User: The target is pyrin domain-containing protein 1-like from Latimeria chalumnae, and the starting design is an 89-residue minibinder.

Target sequence: MDKPIKHILYNILSELTGSEPKTFKWMLQDLKVKDGYRNILKGELEEADKCDLTDLLISYYPGGYAAEVMKNVLDVINKKDLAAKLNEEVQRGVNTSSTAT

Starting design: SPAAAAKKIRQVKLTEALNKQAELIMKEGGEDAEPEEVEPKVEEFMKYLGPKGKAKVQKALAKEKAKGKVNINKIMDAMVKVFLAFVQQ

Modelled complex:
């Protein structure tokens, strides 16, 4: 659908270093999400590379919600510069649809 | 507000401690570790929790220590649950 959003998410994940990717995955397992959605299964996250993780986010959280979920995790793990970068990329019109609810 | 600023500082400190625990998991492969390798990182994390959160993490740590070795993944799971309850309430 929107390869720009997939590309944006992938690039943001690529900026995580050290233990941050592992911490990010741990948050996704238990992060509170909107009613009607569920957390990504632990078994799917364990061996996921950045590409797999991007695909999982979009699959579990379609309609622009993947970006909001990523932003929420980045905020809680104190990566606000990346959360702001993500928000800027989405707002720049790469994802012109603001249908997330 | 002073309360919102205090919560933010605690969130930063909790996140730092979580990252150190994640580093231990990377180093040890997420398996059992000696209590002395785990306890200092968990204690640092607990410094920034309220009474209920601290009690939950202490209970999880005590349960693991009773086995003679600490399953690092189980401790990380308990810490993350308490952390997210604090941040996302």
């Amino acid at each position: 659908m929107d390869k720009p959003i997939k590309h944006i998410l992938y690039n943001i994940l690529s900026e995580l270093t050290g233990s941050e990717p592992k911490t990010f995955k741990w948050m996704l397992q238990d992060l509170k999400v909107k009613d009607g959605y569920r957390n990504i299964l632990k078994g799917e996250l364990e061996e996921a590379d950045k590409c797999d993780l991007t695909d999982l986010l979009i699959s579990y959280y379609p309609g622009g919600y993947a970006a909001e979920v990523m932003k929420n995790v980045l905020d809680v793990i104190n990566k606000k510069d990346l959360a702001a970068k993500l928000n800027e990329e989405v707002q720049r019109g790469v994802n012109t649809s603001s249908t997330a609810t | 507000s002073p309360a919102a600023a205090a919560k933010k500082i605690r969130q930063v400190k909790l996140t730092e401690a979580l990252n150190k625990q994640a580093e231990l998991i990377m180093k040890e492969g997420g398996e059992d570790a000696e209590p002395e390798e785990v306890e200092p990182k968990v204690e640092e994390f607990m410094k920034y929790l309220g009474p209920k959160g601290k009690a939950k993490v202490q209970k999880a740590l005590a349960k693991e220590k009773a086995k003679g070795k600490v399953n690092i993944n189980k401790i990380m799971d308990a810490m993350v649950k308490v952390f997210l309850a604090f941040v996302q309430q």

How does this design sit on the target?

Expert: Every structure and binding outcome here comes from computation, not measurement. The binder uses helices 1 and 4. Helix 1 runs past target S19, K22, T23 and W26 and reaches D75 to I77. Helix 4 covers target W26, M27, L31 and V76 with mostly nonpolar side chains, and its K81 forms a salt bridge with target D30.

User: Each step changes one binder residue in the current lead, the best design so far. What does V80I do in helix 4?

Expert: It is predicted to be damaging. Isoleucine touches target W26 and M27 just as valine does, while binder A22 gains contact with W26 and binder N73 loses it. The extra carbon may disturb an already snug fit.

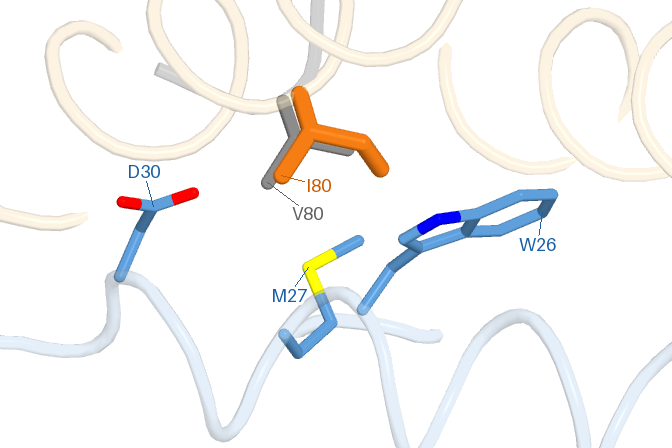
Binder V80I with target W26, M27 and D30, showing the old side chain in gray, the new one in orange and target residues in blue. In every panel, a dashed line is a polar contact in that particular model; only those that persist from model to model count as bonds in the text.

User: And L84F, one turn along?

Expert: The prediction is that it is damaging. Phenylalanine keeps leucine's contacts with target M27, D30 and L31, but binder V87 leaves target V76 and binder Q11 loses its hydrogen bond to the target D75 backbone. The larger ring probably shifts the surrounding interface.

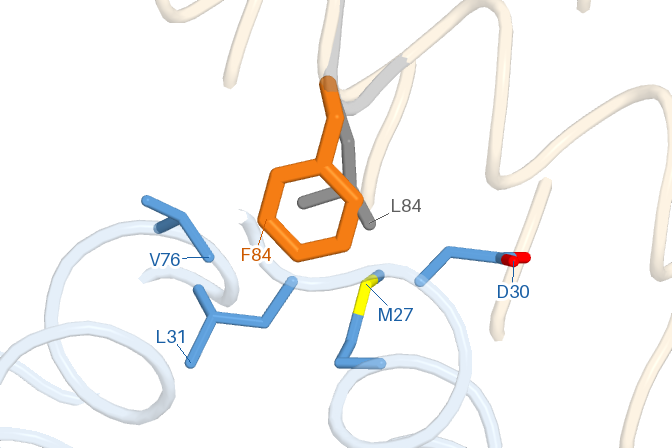
Binder L84F with target M27, D30, L31 and V76.

User: What about T15V in helix 1?

Expert: This substitution is predicted to be advantageous and enters the current lead. Valine gives up threonine's hydrogen bond to the target V76 backbone but still rests against target I77, and binder Q11 gains a hydrogen bond to target N78. A methyl group may suit this nonpolar neighborhood better than a similarly sized hydroxyl.

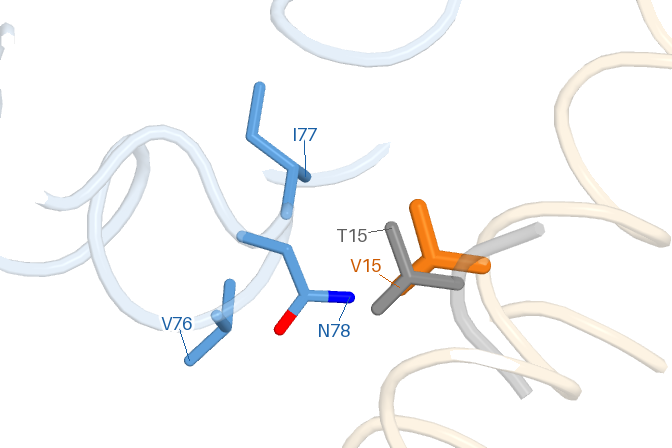
Binder T15V with target V76, I77 and N78.

User: How does L18I fare in the same helix?

Expert: It is predicted to be advantageous, so it is carried forward. Leucine only grazes target T23 and M27, whereas isoleucine settles against M27. Branching nearer the backbone seems to put nonpolar bulk where the methionine can meet it.

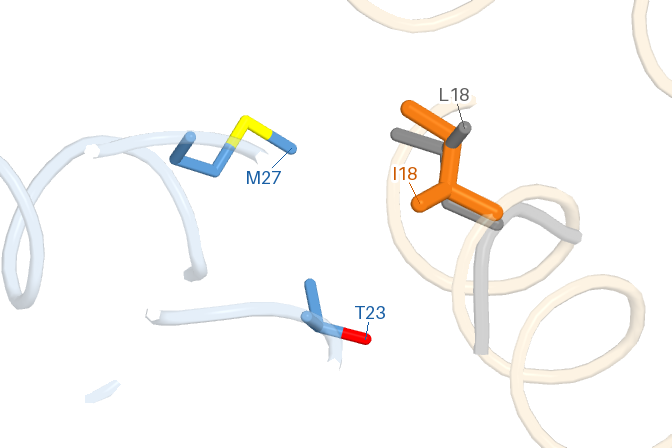
Binder L18I with target T23 and M27.

User: What if E23G removes a helix 1 side chain?

Expert: The removal is predicted to be tolerated, with no real change, and the current lead stays. Glutamate and glycine both hardly reach target S19, so there is apparently little to lose.

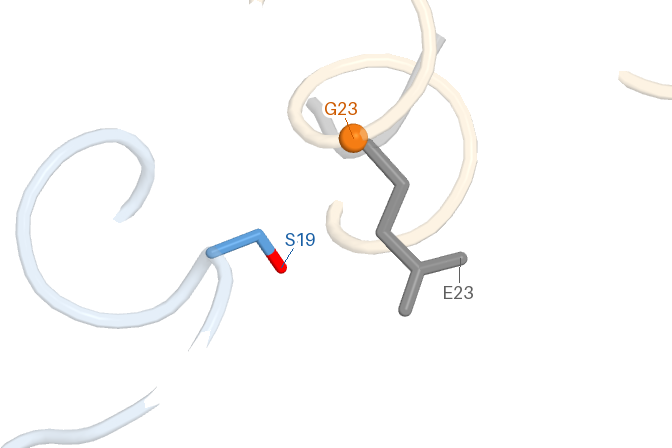
Binder E23G with target S19.

User: What happens with M76I in helix 4?

Expert: A damaging effect is predicted. Isoleucine still meets target W26, and binder I18 and A22 now do too, but binder N73 loses W26 and binder I25 loses target K22. Flexible methionine may fit around the tryptophan with less disturbance than a branched side chain.

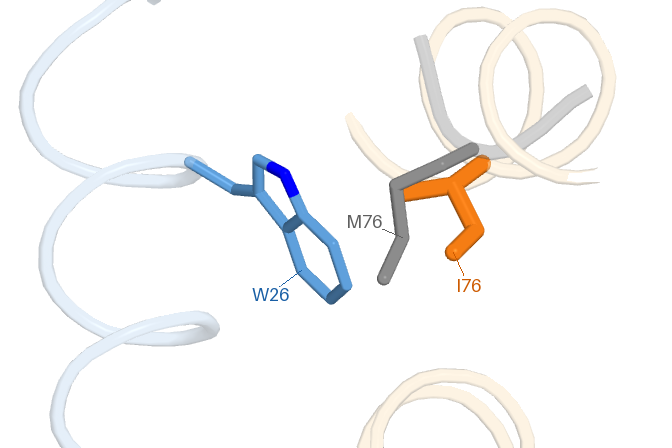
Binder M76I with target W26.

User: And Q88E, near the end of that helix?

Expert: It is predicted to be tolerated, without an advantage that would keep it. Glutamate stays against target K32 but loses glutamine's hydrogen bond to that residue's backbone and its contact with target L31. Binder Q11 and V87 also lose contacts. Attraction to the lysine might compensate, though no salt bridge appears.

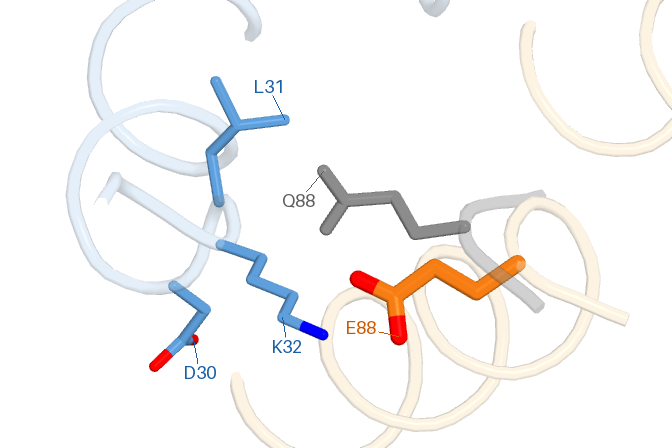
Binder Q88E with target D30, L31 and K32.

User: What does K8L do in helix 1?

Expert: Predicted to be tolerated, it leaves the current lead in place. Lysine hydrogen-bonds to target N78 but sits near the like charge of target K80, while leucine merely brushes N78. Losing a bond and a repulsion together may even out.

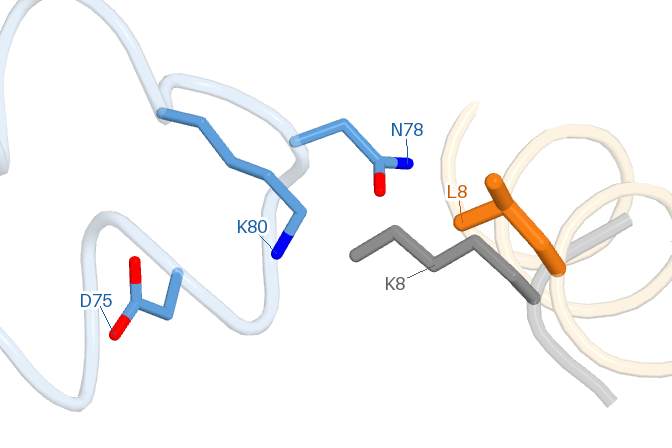
Binder K8L with target D75, N78 and K80.

User: How about Q11Y, a turn further on?

Expert: That substitution is predicted to be damaging. Glutamine hydrogen-bonds to the target D75 and V76 backbones and to target N78. Tyrosine bonds to the backbone of each and leans against V76 and N78, so the contacts do not explain the outcome.

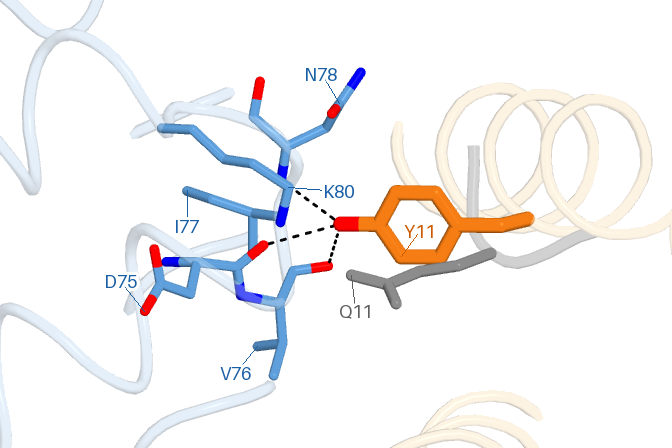
Binder Q11Y with target D75, V76, I77, N78 and K80.

User: What comes of N19S, also in helix 1?

Expert: It is predicted to be damaging. Asparagine hydrogen-bonds to target T23 and has a backbone hydrogen bond with target S19. Serine scarcely touches either and is probably too short to fill the space.

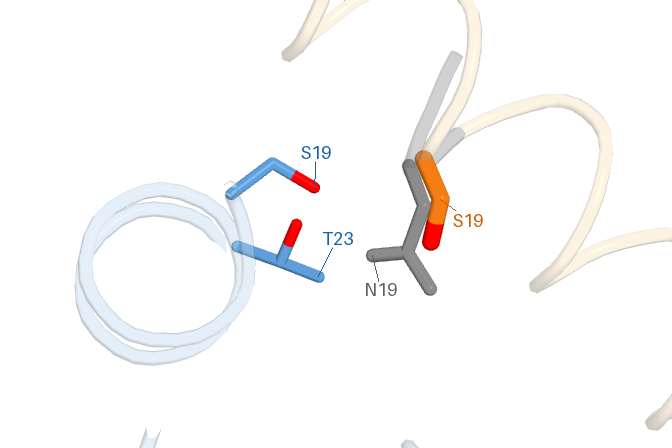
Binder N19S with target S19 and T23.

User: Suppose K8E reverses the charge at binder position 8?

Expert: The reversal is predicted to be tolerated but brings no gain and is not kept. Glutamate removes both the repulsion with target K80 and the hydrogen bond to target N78, and makes only glancing contact with K80. Together with K8L, this suggests a permissive edge position.

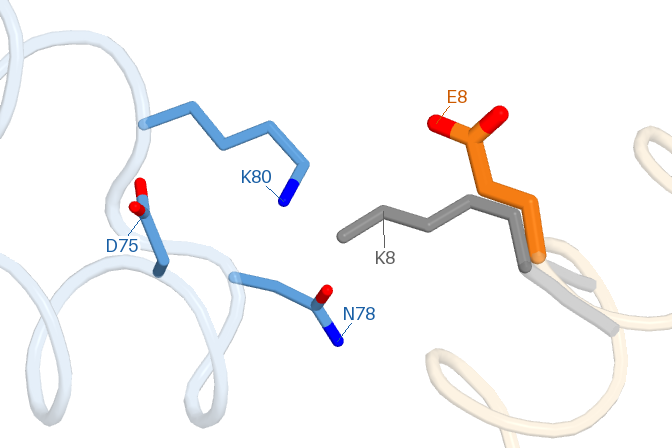
Binder K8E with target D75, N78 and K80.

User: What about F83Y in helix 4?

Expert: Tyrosine is predicted to be tolerated, and the current lead is unchanged. The ring stays against target M27 and V76 and adds a hydrogen bond to the V76 backbone. Binder Q11, however, loses its bonds to the target D75 and V76 backbones, so gain and loss may cancel.

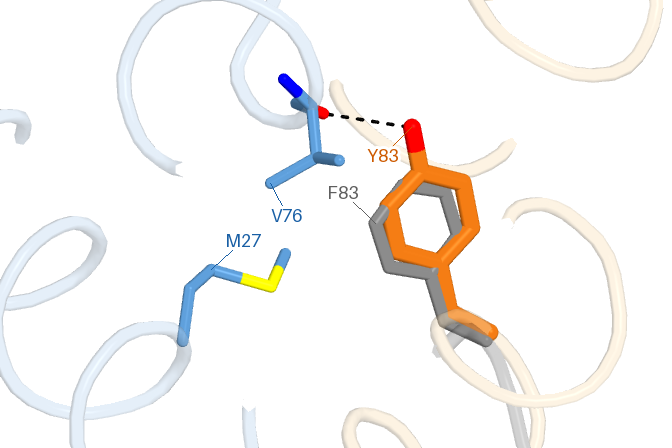
Binder F83Y with target M27 and V76.

User: And Q11V, back in helix 1?

Expert: Here the substitution is predicted to be damaging. Valine cannot make glutamine's hydrogen bonds to target D75, V76 and N78, and only skims V76. Since tyrosine also fares worse, the site seems to prefer glutamine's combination of reach, polarity and slim shape.

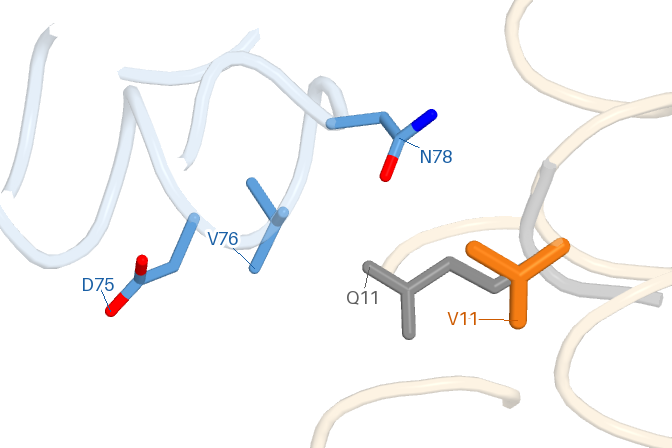
Binder Q11V with target D75, V76 and N78.

User: How does V15W turn out?

Expert: It is predicted to be severely damaging. Tryptophan extends valine's contact with target I77 to target T23 and M27, but binder Q11 loses its hydrogen bonds to target D75, V76 and N78. Despite new contacts elsewhere, the bulky ring probably pushes helix 1 out of position.

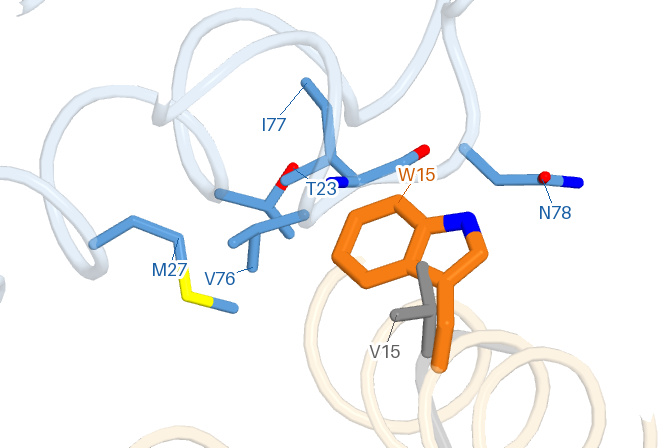
Binder V15W with target T23, M27, V76, I77 and N78.

User: What does D77G do in helix 4?

Expert: It is predicted to be tolerated, with no benefit, so aspartate stays. Glycine removes a negative charge near target D30 and has little contact with target W26. Either the repulsion is weak or glycine's poor fit in helices may offset the relief.

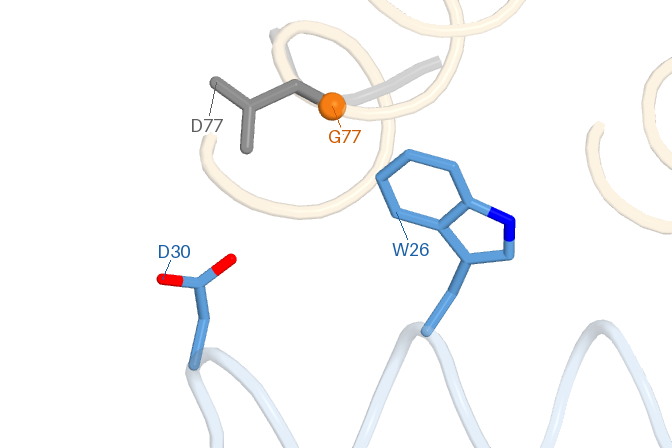
Binder D77G with target W26 and D30.

User: What about N19L in helix 1?

Expert: Leucine is predicted to be advantageous and joins the current lead. The backbone hydrogen bond with target S19 remains, while asparagine's bond to target T23 gives way to close contact with T23 and target E20. Covering their carbon atoms seems worth more than that polar bond.

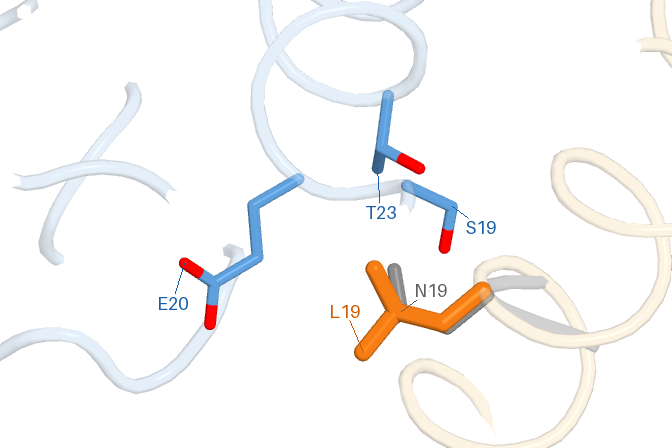
Binder N19L with target S19, E20 and T23.

User: And K81N in helix 4?

Expert: The predicted effect is damaging. Lysine lies along target D30 and forms a salt bridge with it, whereas the shorter, neutral asparagine hardly reaches it. A new salt bridge between binder D77 and target K42 apparently does not make up the loss.

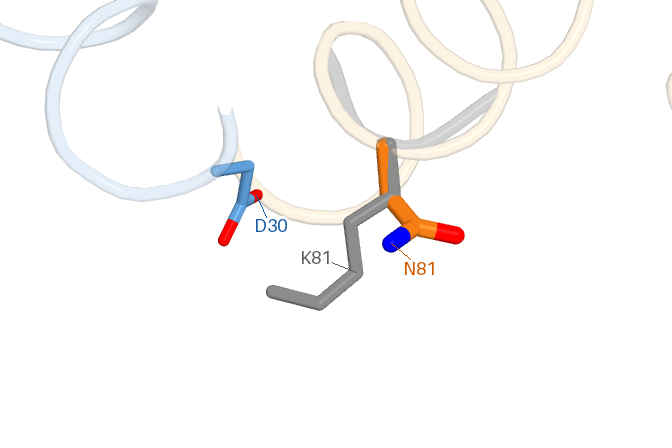
Binder K81N with target D30.

User: What happens with M26V in helix 1?

Expert: This is predicted to be severely damaging. Methionine spans target G18, S19 and K22, but valine no longer reaches G18. Binder A22 also loses target K22, and binder K8 and Q11 lose their hydrogen bonds to target N78. The long side chain may help seat the whole helix.

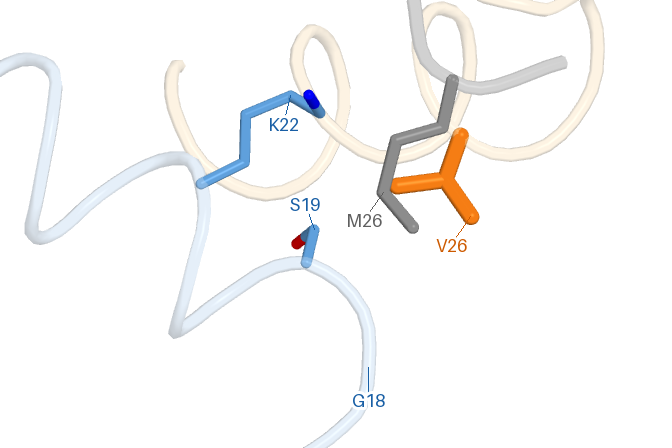
Binder M26V with target G18, S19 and K22.

User: How does L19H compare with the current lead?

Expert: Histidine is predicted to be damaging. It keeps leucine's contacts and adds hydrogen bonds to target S19 and T23, while binder K8 loses its bond to target N78. Those new bonds may not repay the cost of shielding a polar ring from water, which fits leucine's advantage over asparagine.

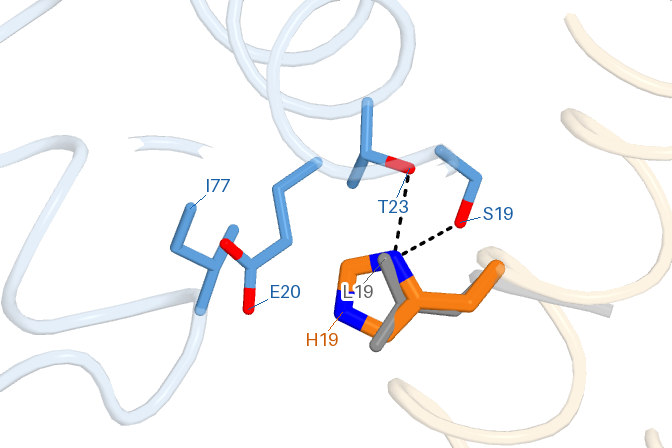
Binder L19H with target S19, E20, T23 and I77.

User: Which design is best overall?

Expert: It is the one carrying T15V, L18I and N19L. It is predicted to bind far better than the start, and its interface is modelled with confidence.

Final design: SPAAAAKKIRQVKLVEAILKQAELIMKEGGEDAEPEEVEPKVEEFMKYLGPKGKAKVQKALAKEKAKGKVNINKIMDAMVKVFLAFVQQ

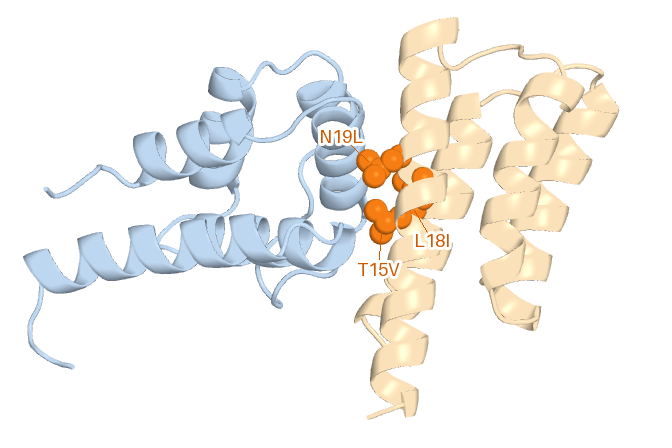
The final complex, with the target in pale blue, the binder in pale orange and side chains that differ from the start as orange spheres.

User: So what does this target want from a binder?

Expert: The predictions favor closely fitted nonpolar side chains. On binder helix 1, that means small V15 against target I77, branched I18 against target M27, L19 over target E20 and T23, and long M26 reaching target G18. On helix 4, they favor keeping binder M76, V80 and L84 over target W26, M27 and L31, while binder position 83 accepts phenylalanine or tyrosine.

The favored polar contacts come from binder Q11, bonding to target D75, V76 and N78, and binder K81, pairing with target D30. Binder positions 8, 23, 77 and 88 accept the substitutions tried without gaining from them.

The predictions argue against shortening the binder's side chains at 11, 19, 26 or 81, adding bulk at 11, 15, 80 or 84, branching at 76, and placing a polar residue at 19. Additional contacts alone do not make a better design, particularly when they displace existing ones.